Target, a glutaredoxin domain-containing protein from Chloroflexota (possibly one domain of it): MTKQLIMYSRSSGCPMMTLAKRVLEDYNIPYHEIFIDRDNIARQRVEEWTGFLSVPTLVIANPGELTPYEPPAYLPKGDTPRGVNRGAMITEPNIKELTDWLIQHHLITEISEA
Binder at the start, a nanobody (VHH) of 121 residues: QVQLVESGGGLVQAGGSLRLSCAASGYDFFILDMGWFRQAPGKEREGVAAMKFLVNRPLYADSVKGRFTISRDKGKNTVYLQMDSLKPEDTATYYCAAEIVEGDYYLPTHWGQGTQVTVSS

Predicted starting complex, target first:
Amino acid sequence: MTKQLIMYSRSSGCPMMTLAKRVLEDYNIPYHEIFIDRDNIARQRVEEWTGFLSVPTLVIANPGELTPYEPPAYLPKGDTPRGVNRGAMITEPNIKELTDWLIQHHLITEISEA
Amino acid sequence: QVQLVESGGGLVQAGGSLRLSCAASGYDFFILDMGWFRQAPGKEREGVAAMKFLVNRPLYADSVKGRFTISRDKGKNTVYLQMDSLKPEDTATYYCAAEIVEGDYYLPTHWGQGTQVTVSS
């Protein structure tokens, strides 16, 4: 059974979303996008998880589910979620943080010769 | 500030070969794509070949497949374009281009100054 990648995002673009999408697309990683500006439940989830409305927030979910397959690692209130590997969740990662997280979850299926 | 330095252009006979190179230098940047566009007089600039750096995957325009090969040095910000079986139709100014990220930001496409490739019939 294959877990799925979900990106909580906004329908309007931002640099961090563009970066995350480019990484996923270059690696041919399928993902489901949920727009928090169009889905009040999704917005509440991101706020509860991160303490903010921080997007992109990427989540590994069990099939048919929209939330992390395990609770995200504890993040002290007020701490930035940005780039923090929380296990099944990462928020606003840079390229290295996102790539390492994708490798950790076995979502990268190509061997790079770089 | 990231700079692209290209070299390798020139004049060759049809059927000949040339090798272009382009090196990116600067501070604290990451390349997503790097490669070449070309523009002949009176024509639109067109993509020729690109390397996707995250996955080391080359991409080619249909018109150059099988004749041109893009490659890179592992761990370096340098790409090479080996151009074989050159045709007069390949005559153009060739521009190195790179899509670059600095920190969290996708910078505007960086362009080299261009190098002339002329293929005589």

Everything below, structures and binding outcomes alike, was computed by structure prediction; nothing was measured. Residues are counted sequentially along each chain, not by an antibody numbering scheme.

The site on the target combined helix residues (Pro15, Met16, Leu19, Arg22, Val23, Asp26, Tyr27 and Ile95) with loop residues (Arg82, Glu92, Pro93, Asn94, Ile111 and Glu113). It therefore offered greasy patches with charges set among them.

In the starting pose, the binder's Asp33 and Glu99 formed salt bridges with target Arg22, and its Lys52 formed one with target Asp26. Binder Leu54 sat against Val23, Asp26 and Tyr27, and binder Val55 lay beside Tyr27. Binder Phe30 covered Ile95. From CDR3, Asp104 paired with Arg82, Tyr105 rested on Pro15, and Tyr106 reached Thr18 and Arg22. This design was the first baseline.

## Step 1: Asp33→His / Leu54→Pro / Tyr105→Ser

Per the model, binding after Asp33→His / Leu54→Pro / Tyr105→Ser, relative to the baseline, moved downward by a large margin. The baseline stayed as it was. In it, Asp33 held Arg22, though close to the like charge of Asp26; Leu54 filled a greasy spot by Val23 and Tyr27; and Tyr105 covered Pro15. The variant gave no pose reliable enough to read new contacts from. A likely reason is that Ser105 was too small to replace the lost ring, but the three mutations were not separated.

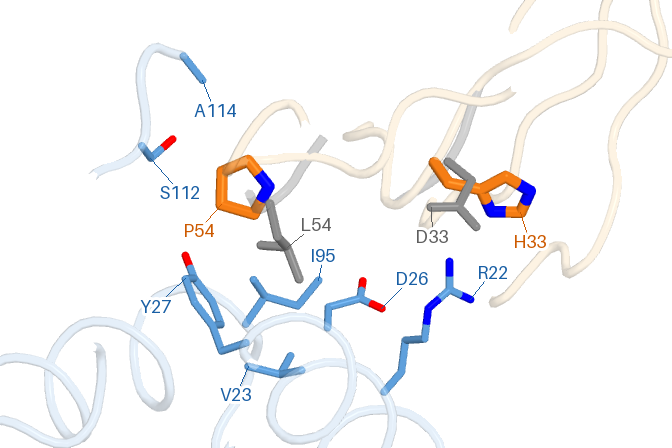
Close-up of Leu54→Pro and Asp33→His, laid onto the earlier design's pose, with old side chains gray, new ones orange and target residues, including Arg22, Asp26 and Tyr27, blue. The close-ups each come from a single predicted structure, whose polar contacts are dashed; the description keeps to bonds found in a majority of the models.

## Step 2: Leu32→Met / Phe53→Trp / Tyr106→Asp

Predicted binding affinity following Leu32→Met / Phe53→Trp / Tyr106→Asp turned out higher, and this variant became the baseline. Met32 stayed against Arg22, as Leu32 had. Position 53 had no lasting contact with the target before or after. Asp106 gave up Tyr106's contacts with Thr18 and Arg22. Nearby, Tyr105 gained Met16, Asn94 and a side-chain hydrogen bond to the backbone of Glu92, while Asp104 lost its salt bridge with Arg82 and Leu54 its contact with Asp26. The better-seated Tyr105 may explain the gain, though no single mutation can be credited.

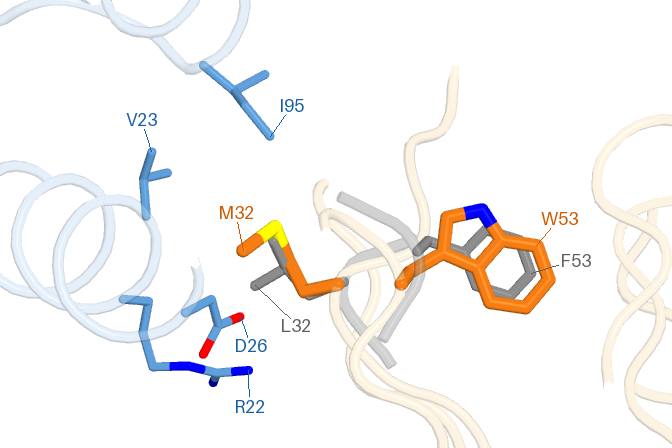
Close-up of Leu32→Met and Phe53→Trp, with target residues Arg22, Val23, Asp26 and Ile95.

## Step 3: Val55→Asn

In the model, introducing Val55→Asn into the binder lowered its affinity for the target, and the baseline was kept. Val55 had rested against the ring of Tyr27. Asn55 left that ring and instead hydrogen-bonded to the backbone of Asp26, while Arg57 lost its own hydrogen bond to that backbone and Leu107 lost Arg22. The probable cause is polarity: Asn is a poorer partner than Val for an aromatic ring.

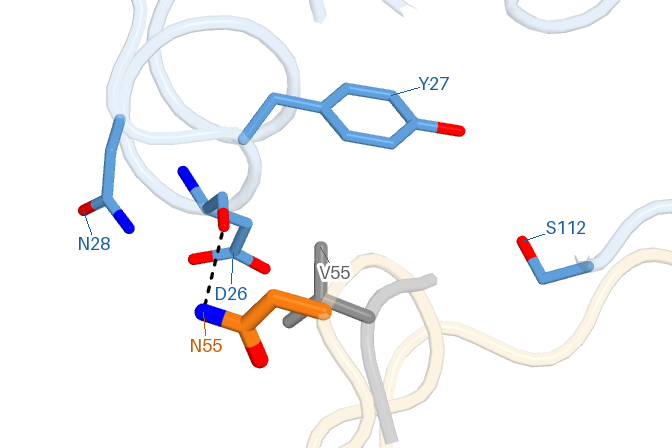
Close-up of Val55→Asn, with target residues Asp26, Tyr27, Asn28 and Ser112.

## Step 4: Lys52→Glu / Val55→Phe / Tyr105→Trp

Mutant: Lys52→Glu / Val55→Phe / Tyr105→Trp; predicted classification: strongly affinity-reducing. The baseline was unchanged. There, Lys52 paired with Asp26 despite the nearby positive charge of Arg22, Val55 touched Tyr27, and Tyr105 reached Pro15, Met16, Pro93, Asn94 and the backbone of Glu92. The model could not place the variant with confidence. Glu52 would bring a negative charge toward Asp26, a plausible source of trouble, but the shares of the three mutations remain unknown.

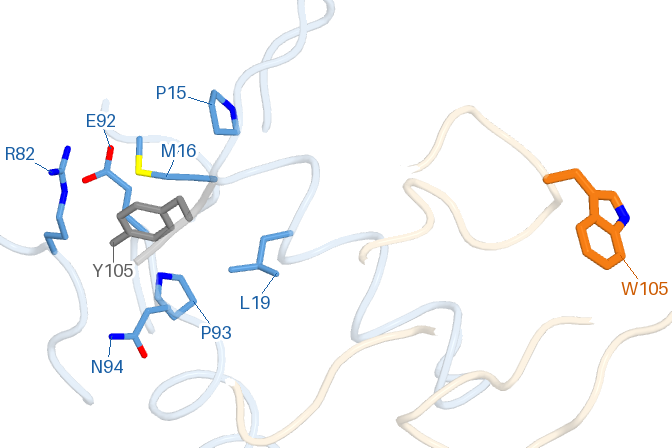
Close-up of Tyr105→Trp, laid onto the earlier design's pose, with target residues including Pro15, Met16, Glu92 and Asn94.

## Step 5: Asp33→Glu / Leu54→Ile / Glu99→Pro

The entry for Asp33→Glu / Leu54→Ile / Glu99→Pro listed its predicted effect on binding as highly unfavorable, so the baseline held. Asp33 and Glu99 had both formed salt bridges with Arg22, and Leu54 had sat against Val23 and Tyr27. No dependable pose came back to show what replaced them. Pro99 has no charge to offer Arg22, which probably hurt. Glu33 kept the acid and Ile54 kept a greasy side chain, so neither could be judged from this combination.

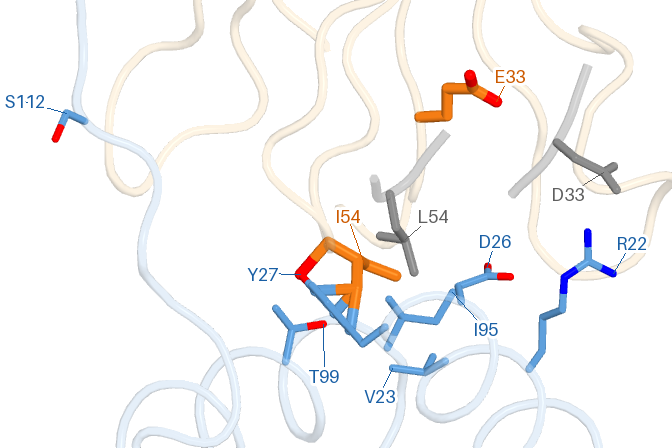
Close-up of Leu54→Ile and Asp33→Glu, with target residues including Arg22, Val23, Asp26 and Tyr27.

## Step 6: Tyr105→Met

Provided Tyr105→Met was present, the binder's hold on the target was predicted to loosen, and the baseline stayed. Tyr105 had spanned Pro15, Met16, Pro93 and Asn94, and its side chain had hydrogen-bonded to the backbone of Glu92. Met105 only grazed Pro15. Asp104 regained a salt bridge with Arg82, which evidently did not make up the difference. Met is greasy but has neither a ring nor a hydroxyl, and that likely explains the loss.

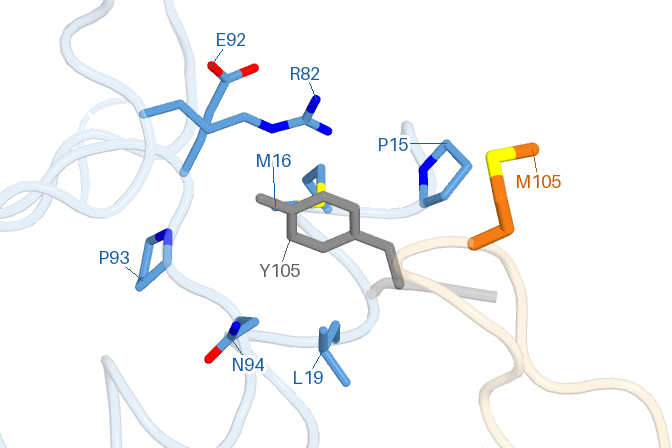
Close-up of Tyr105→Met, with target residues including Pro15, Met16, Glu92, Pro93 and Asn94.

## Step 7: Val55→Ala

Per the model, binding after Val55→Ala, relative to the baseline, moved far downward, and the mutation was not carried forward. Ala55 still met Tyr27, as Val55 had, and the backbone of Leu54 even gained a hydrogen bond to Tyr27. Leu107 lost its contact with Arg22. Ala is smaller than Val and probably covered less of the Tyr27 ring, but the listed contacts do not account for so large a drop.

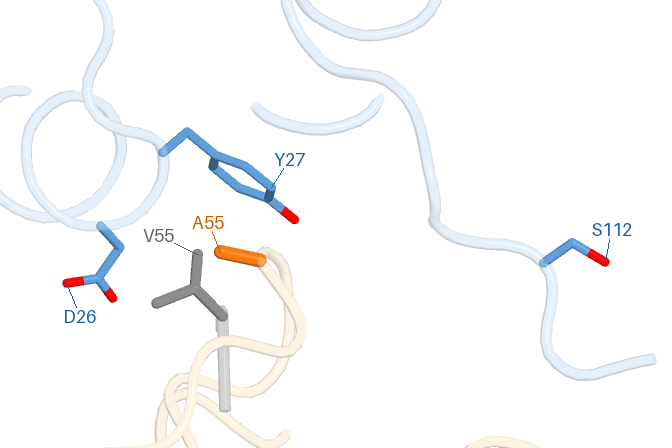
Close-up of Val55→Ala, with target residues Asp26, Tyr27 and Ser112.

## Step 8: Met32→Lys / Leu54→Met / Tyr105→Trp

Predicted binding affinity following Met32→Lys / Leu54→Met / Tyr105→Trp turned out much lower, leaving the baseline in place. Met32 had lain against Arg22, Leu54 against Val23 and Tyr27, and Tyr105 across Pro15, Met16, Pro93 and Asn94. The variant's placement was too uncertain to interpret. Lys32 would set a positive charge near that of Arg22, a likely penalty. Trp105 was again tested only in company, so its own effect stayed open.

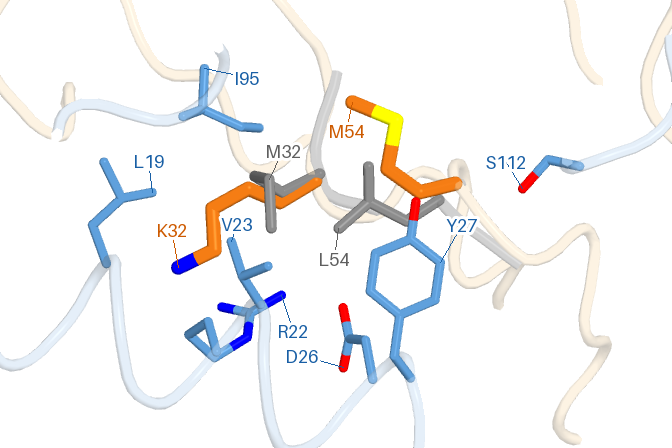
Close-up of Leu54→Met and Met32→Lys, laid onto the earlier design's pose, with target residues including Arg22, Val23, Asp26 and Tyr27.

## Step 9: Pro108→Val

In the model, introducing Pro108→Val into the binder raised its affinity for the target, and the variant became the baseline. Neither Pro108 nor Val108 kept any contact with the target. The change appeared nearby in CDR3, where Asp104 now lay against Asn94 and hydrogen-bonded to it. In exchange, Arg57 lost its hydrogen bond to the backbone of Asp26, and Leu107 lost Arg22. Val is less rigid than Pro, so the loop may have settled more easily, an indirect effect at best.

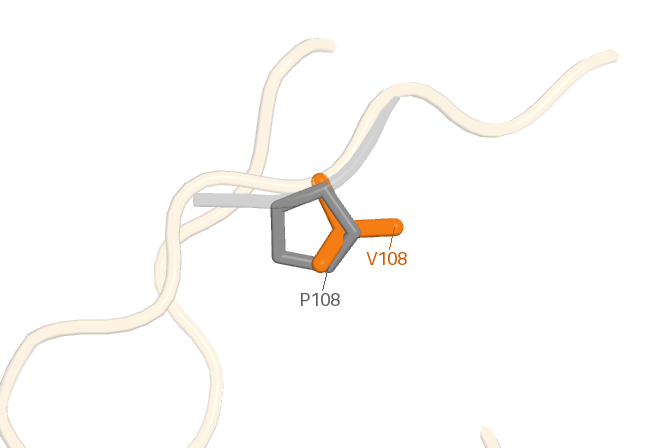
Close-up of Pro108→Val, with no target residue close enough to be drawn.

## Step 10: Thr109→Glu

Mutant: Thr109→Glu; predicted classification: affinity-neutral. The baseline was kept. Thr109 had no lasting contact with the target, and Glu109 made none either. No other contact changed. An added negative charge here seems simply to have lain too far from the target to matter.

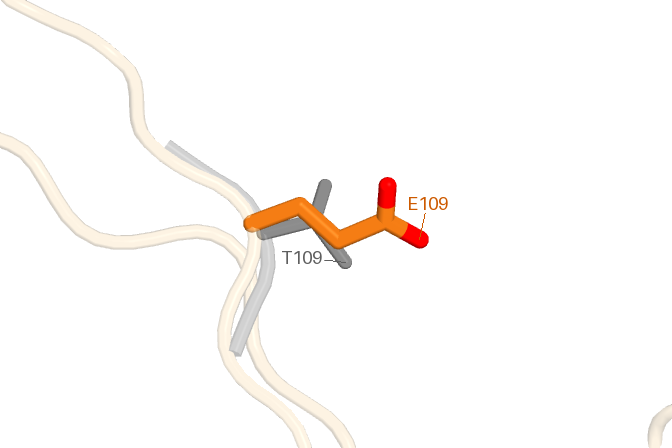
Close-up of Thr109→Glu, with no target residue close enough to be drawn.

## Step 11: Asp33→Glu / Arg57→Leu / Thr109→Glu

The entry for Asp33→Glu / Arg57→Leu / Thr109→Glu listed its predicted effect on binding as favorable, and the variant became the baseline. Glu33 kept the salt bridge with Arg22, and the like-charge closeness to Asp26 seen with Asp33 was gone. Arg57 had only skimmed Asp26, and Leu57 made no lasting contact. Because Thr109→Glu alone had been neutral on the same baseline, the gain probably came from position 33, position 57 or both. Less repulsion from Asp26 is a reasonable guess, not an isolated cause.

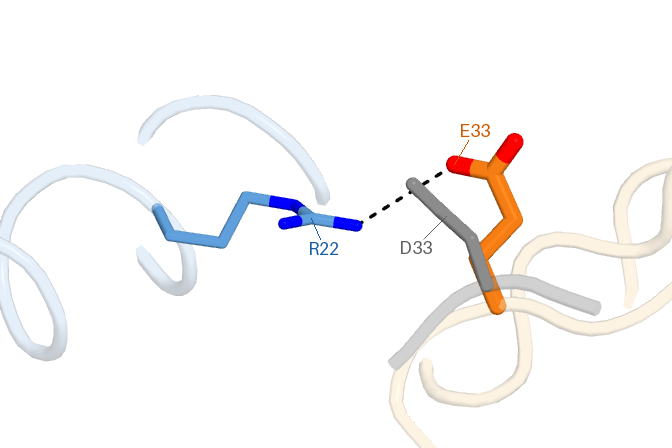
Close-up of Asp33→Glu, with target residue Arg22.

## Step 12: Ile31→Pro / Met32→Leu / Val108→Pro

Provided Ile31→Pro / Met32→Leu / Val108→Pro was present, the binder's hold on the target was predicted to loosen greatly, so the baseline remained. Leu32 touched Arg22 and Ile95 just as Met32 had, and positions 31 and 108 made no steady contact before or after. The one listed loss was Lys74 against Glu113. Those contacts do not explain a drop of this size. Two rigid prolines may have disturbed the loops, but the mutations were not tested apart.

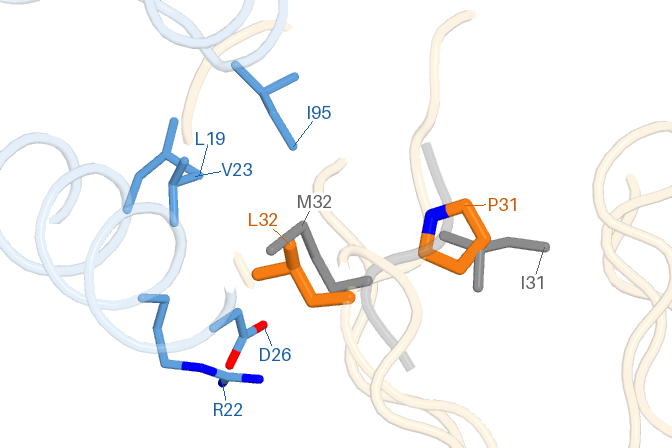
Close-up of Met32→Leu and Ile31→Pro, with target residues including Leu19, Arg22, Val23 and Ile95.

## Step 13: Phe30→Leu / Glu33→Asp / Asn56→Gly

Per the model, binding after Phe30→Leu / Glu33→Asp / Asn56→Gly, relative to the baseline, moved downward by a wide margin, and the baseline stood. Leu30 still covered Ile95, and Asp33 still paired with Arg22. Gly56 lost Asn56's slight touch on Glu113, and Tyr105 came away from Pro15. Leu30 lacks the aromatic ring of Phe, which may have weakened the cover over Ile95, yet the contacts leave most of the fall unexplained.

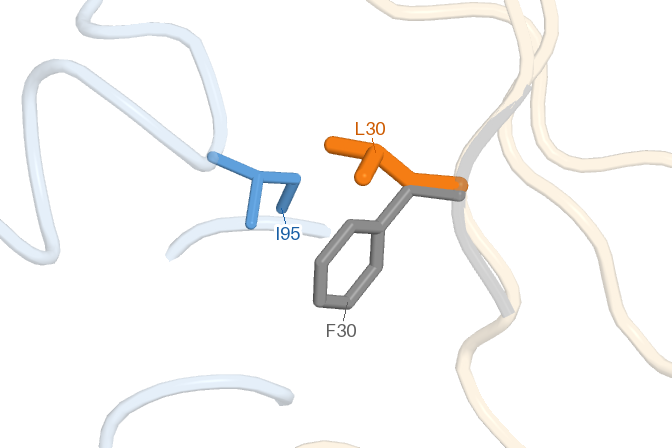
Close-up of Phe30→Leu, with target residue Ile95.

## Step 14: Asn56→Leu

Predicted binding affinity following Asn56→Leu turned out lower, and the baseline was retained. Asn56 had made only slight contact with Glu113. Leu56 settled against both Ile111 and Glu113, but Tyr105 lost Pro15 at the same time. A greasy side chain suits Ile111 better than it suits charged Glu113, so the new contact was probably of mixed value.

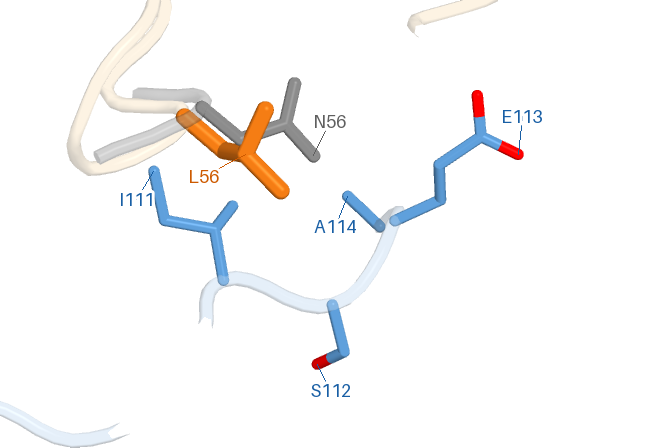
Close-up of Asn56→Leu, with target residues Ile111, Ser112, Glu113 and Ala114.

## Step 15: Val55→Tyr

In the model, introducing Val55→Tyr into the binder sharply lowered its affinity for the target, and the baseline did not change. Tyr55 kept Tyr27, added Asp26 and hydrogen-bonded to Asn28, more than Val55 had managed. Meanwhile Asp104 lost its hydrogen bond to Asn94. Tyr is much bulkier than Val, and making room for it may have cost more than the new contacts returned.

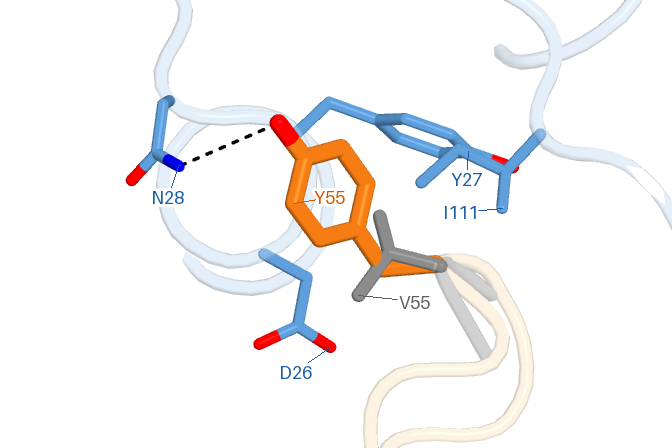
Close-up of Val55→Tyr, with target residues Asp26, Tyr27, Asn28 and Ile111.

## Step 16: Glu33→Trp / Leu54→Phe / Val101→Tyr

Mutant: Glu33→Trp / Leu54→Phe / Val101→Tyr; predicted classification: strongly affinity-reducing. The baseline was kept. In it, Glu33 paired with Arg22, Leu54 sat against Val23 and Tyr27, and Val101 brushed Leu19. The variant yielded no pose worth trusting. Trp33 cannot supply the negative charge that faced Arg22, a likely part of the loss, though all three positions had gained bulk at once.

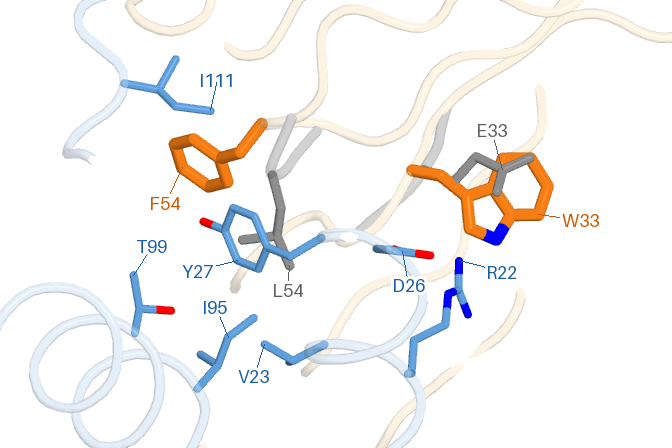
Close-up of Leu54→Phe and Glu33→Trp, laid onto the earlier design's pose, with target residues including Arg22, Val23, Tyr27 and Ile95.

## The best design

The best design overall was the baseline set in step 11. Its predicted binding was far better than the start's, and its modelled interface was confident. It carried Leu32→Met, Asp33→Glu, Phe53→Trp, Arg57→Leu, Tyr106→Asp, Pro108→Val and Thr109→Glu.

Final binder: QVQLVESGGGLVQAGGSLRLSCAASGYDFFIMEMGWFRQAPGKEREGVAAMKWLVNLPLYADSVKGRFTISRDKGKNTVYLQMDSLKPEDTATYYCAAEIVEGDYDLVEHWGQGTQVTVSS

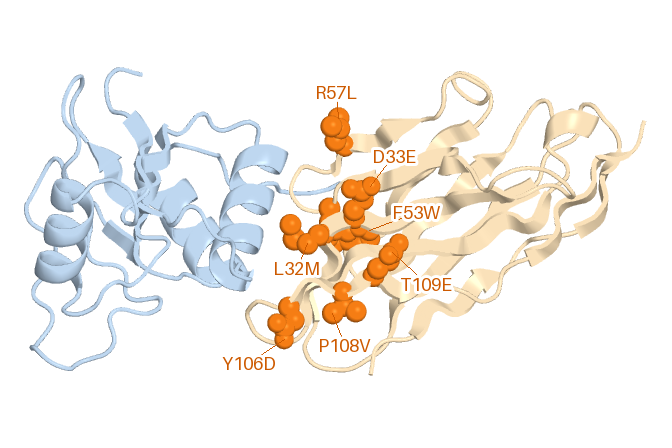
The whole final complex, with the target pale blue, the binder pale orange and the side chains that differ from the start shown as orange spheres.

## What this target wants from a binder

The predictions favored a tyrosine at binder position 105, lying across Pro15, Met16, Pro93 and Asn94 and hydrogen-bonding to the backbone of Glu92. Met alone was worse there; Ser and Trp failed only in combinations.

Position 55 favored Val beside Tyr27. Asn, Ala and Tyr each lost ground alone, so a medium-sized, nonpolar side chain looked best. Leu54, against Val23 and Tyr27, was worth keeping, though its replacements were never tested singly.

Around Arg22, the predictions favored acids at positions 33 and 99. Glu33 arrived in a favorable combination, while losing the acid at either position occurred only within failed ones. Lys52 suited Asp26, and reversing its charge was likewise tested only in company. Phe30 and Met32 covered Ile95, with Met32 also against Arg22; their replacements carry the same doubt.

Away from direct contact, Val108 was favored over Pro108, and position 109 tolerated Glu. What to avoid is trading Tyr105's contacts for others, crowding position 55, or adding surface at position 56 merely to touch more of the target: Leu56 and Tyr55 both gained contacts and were still predicted to bind less well.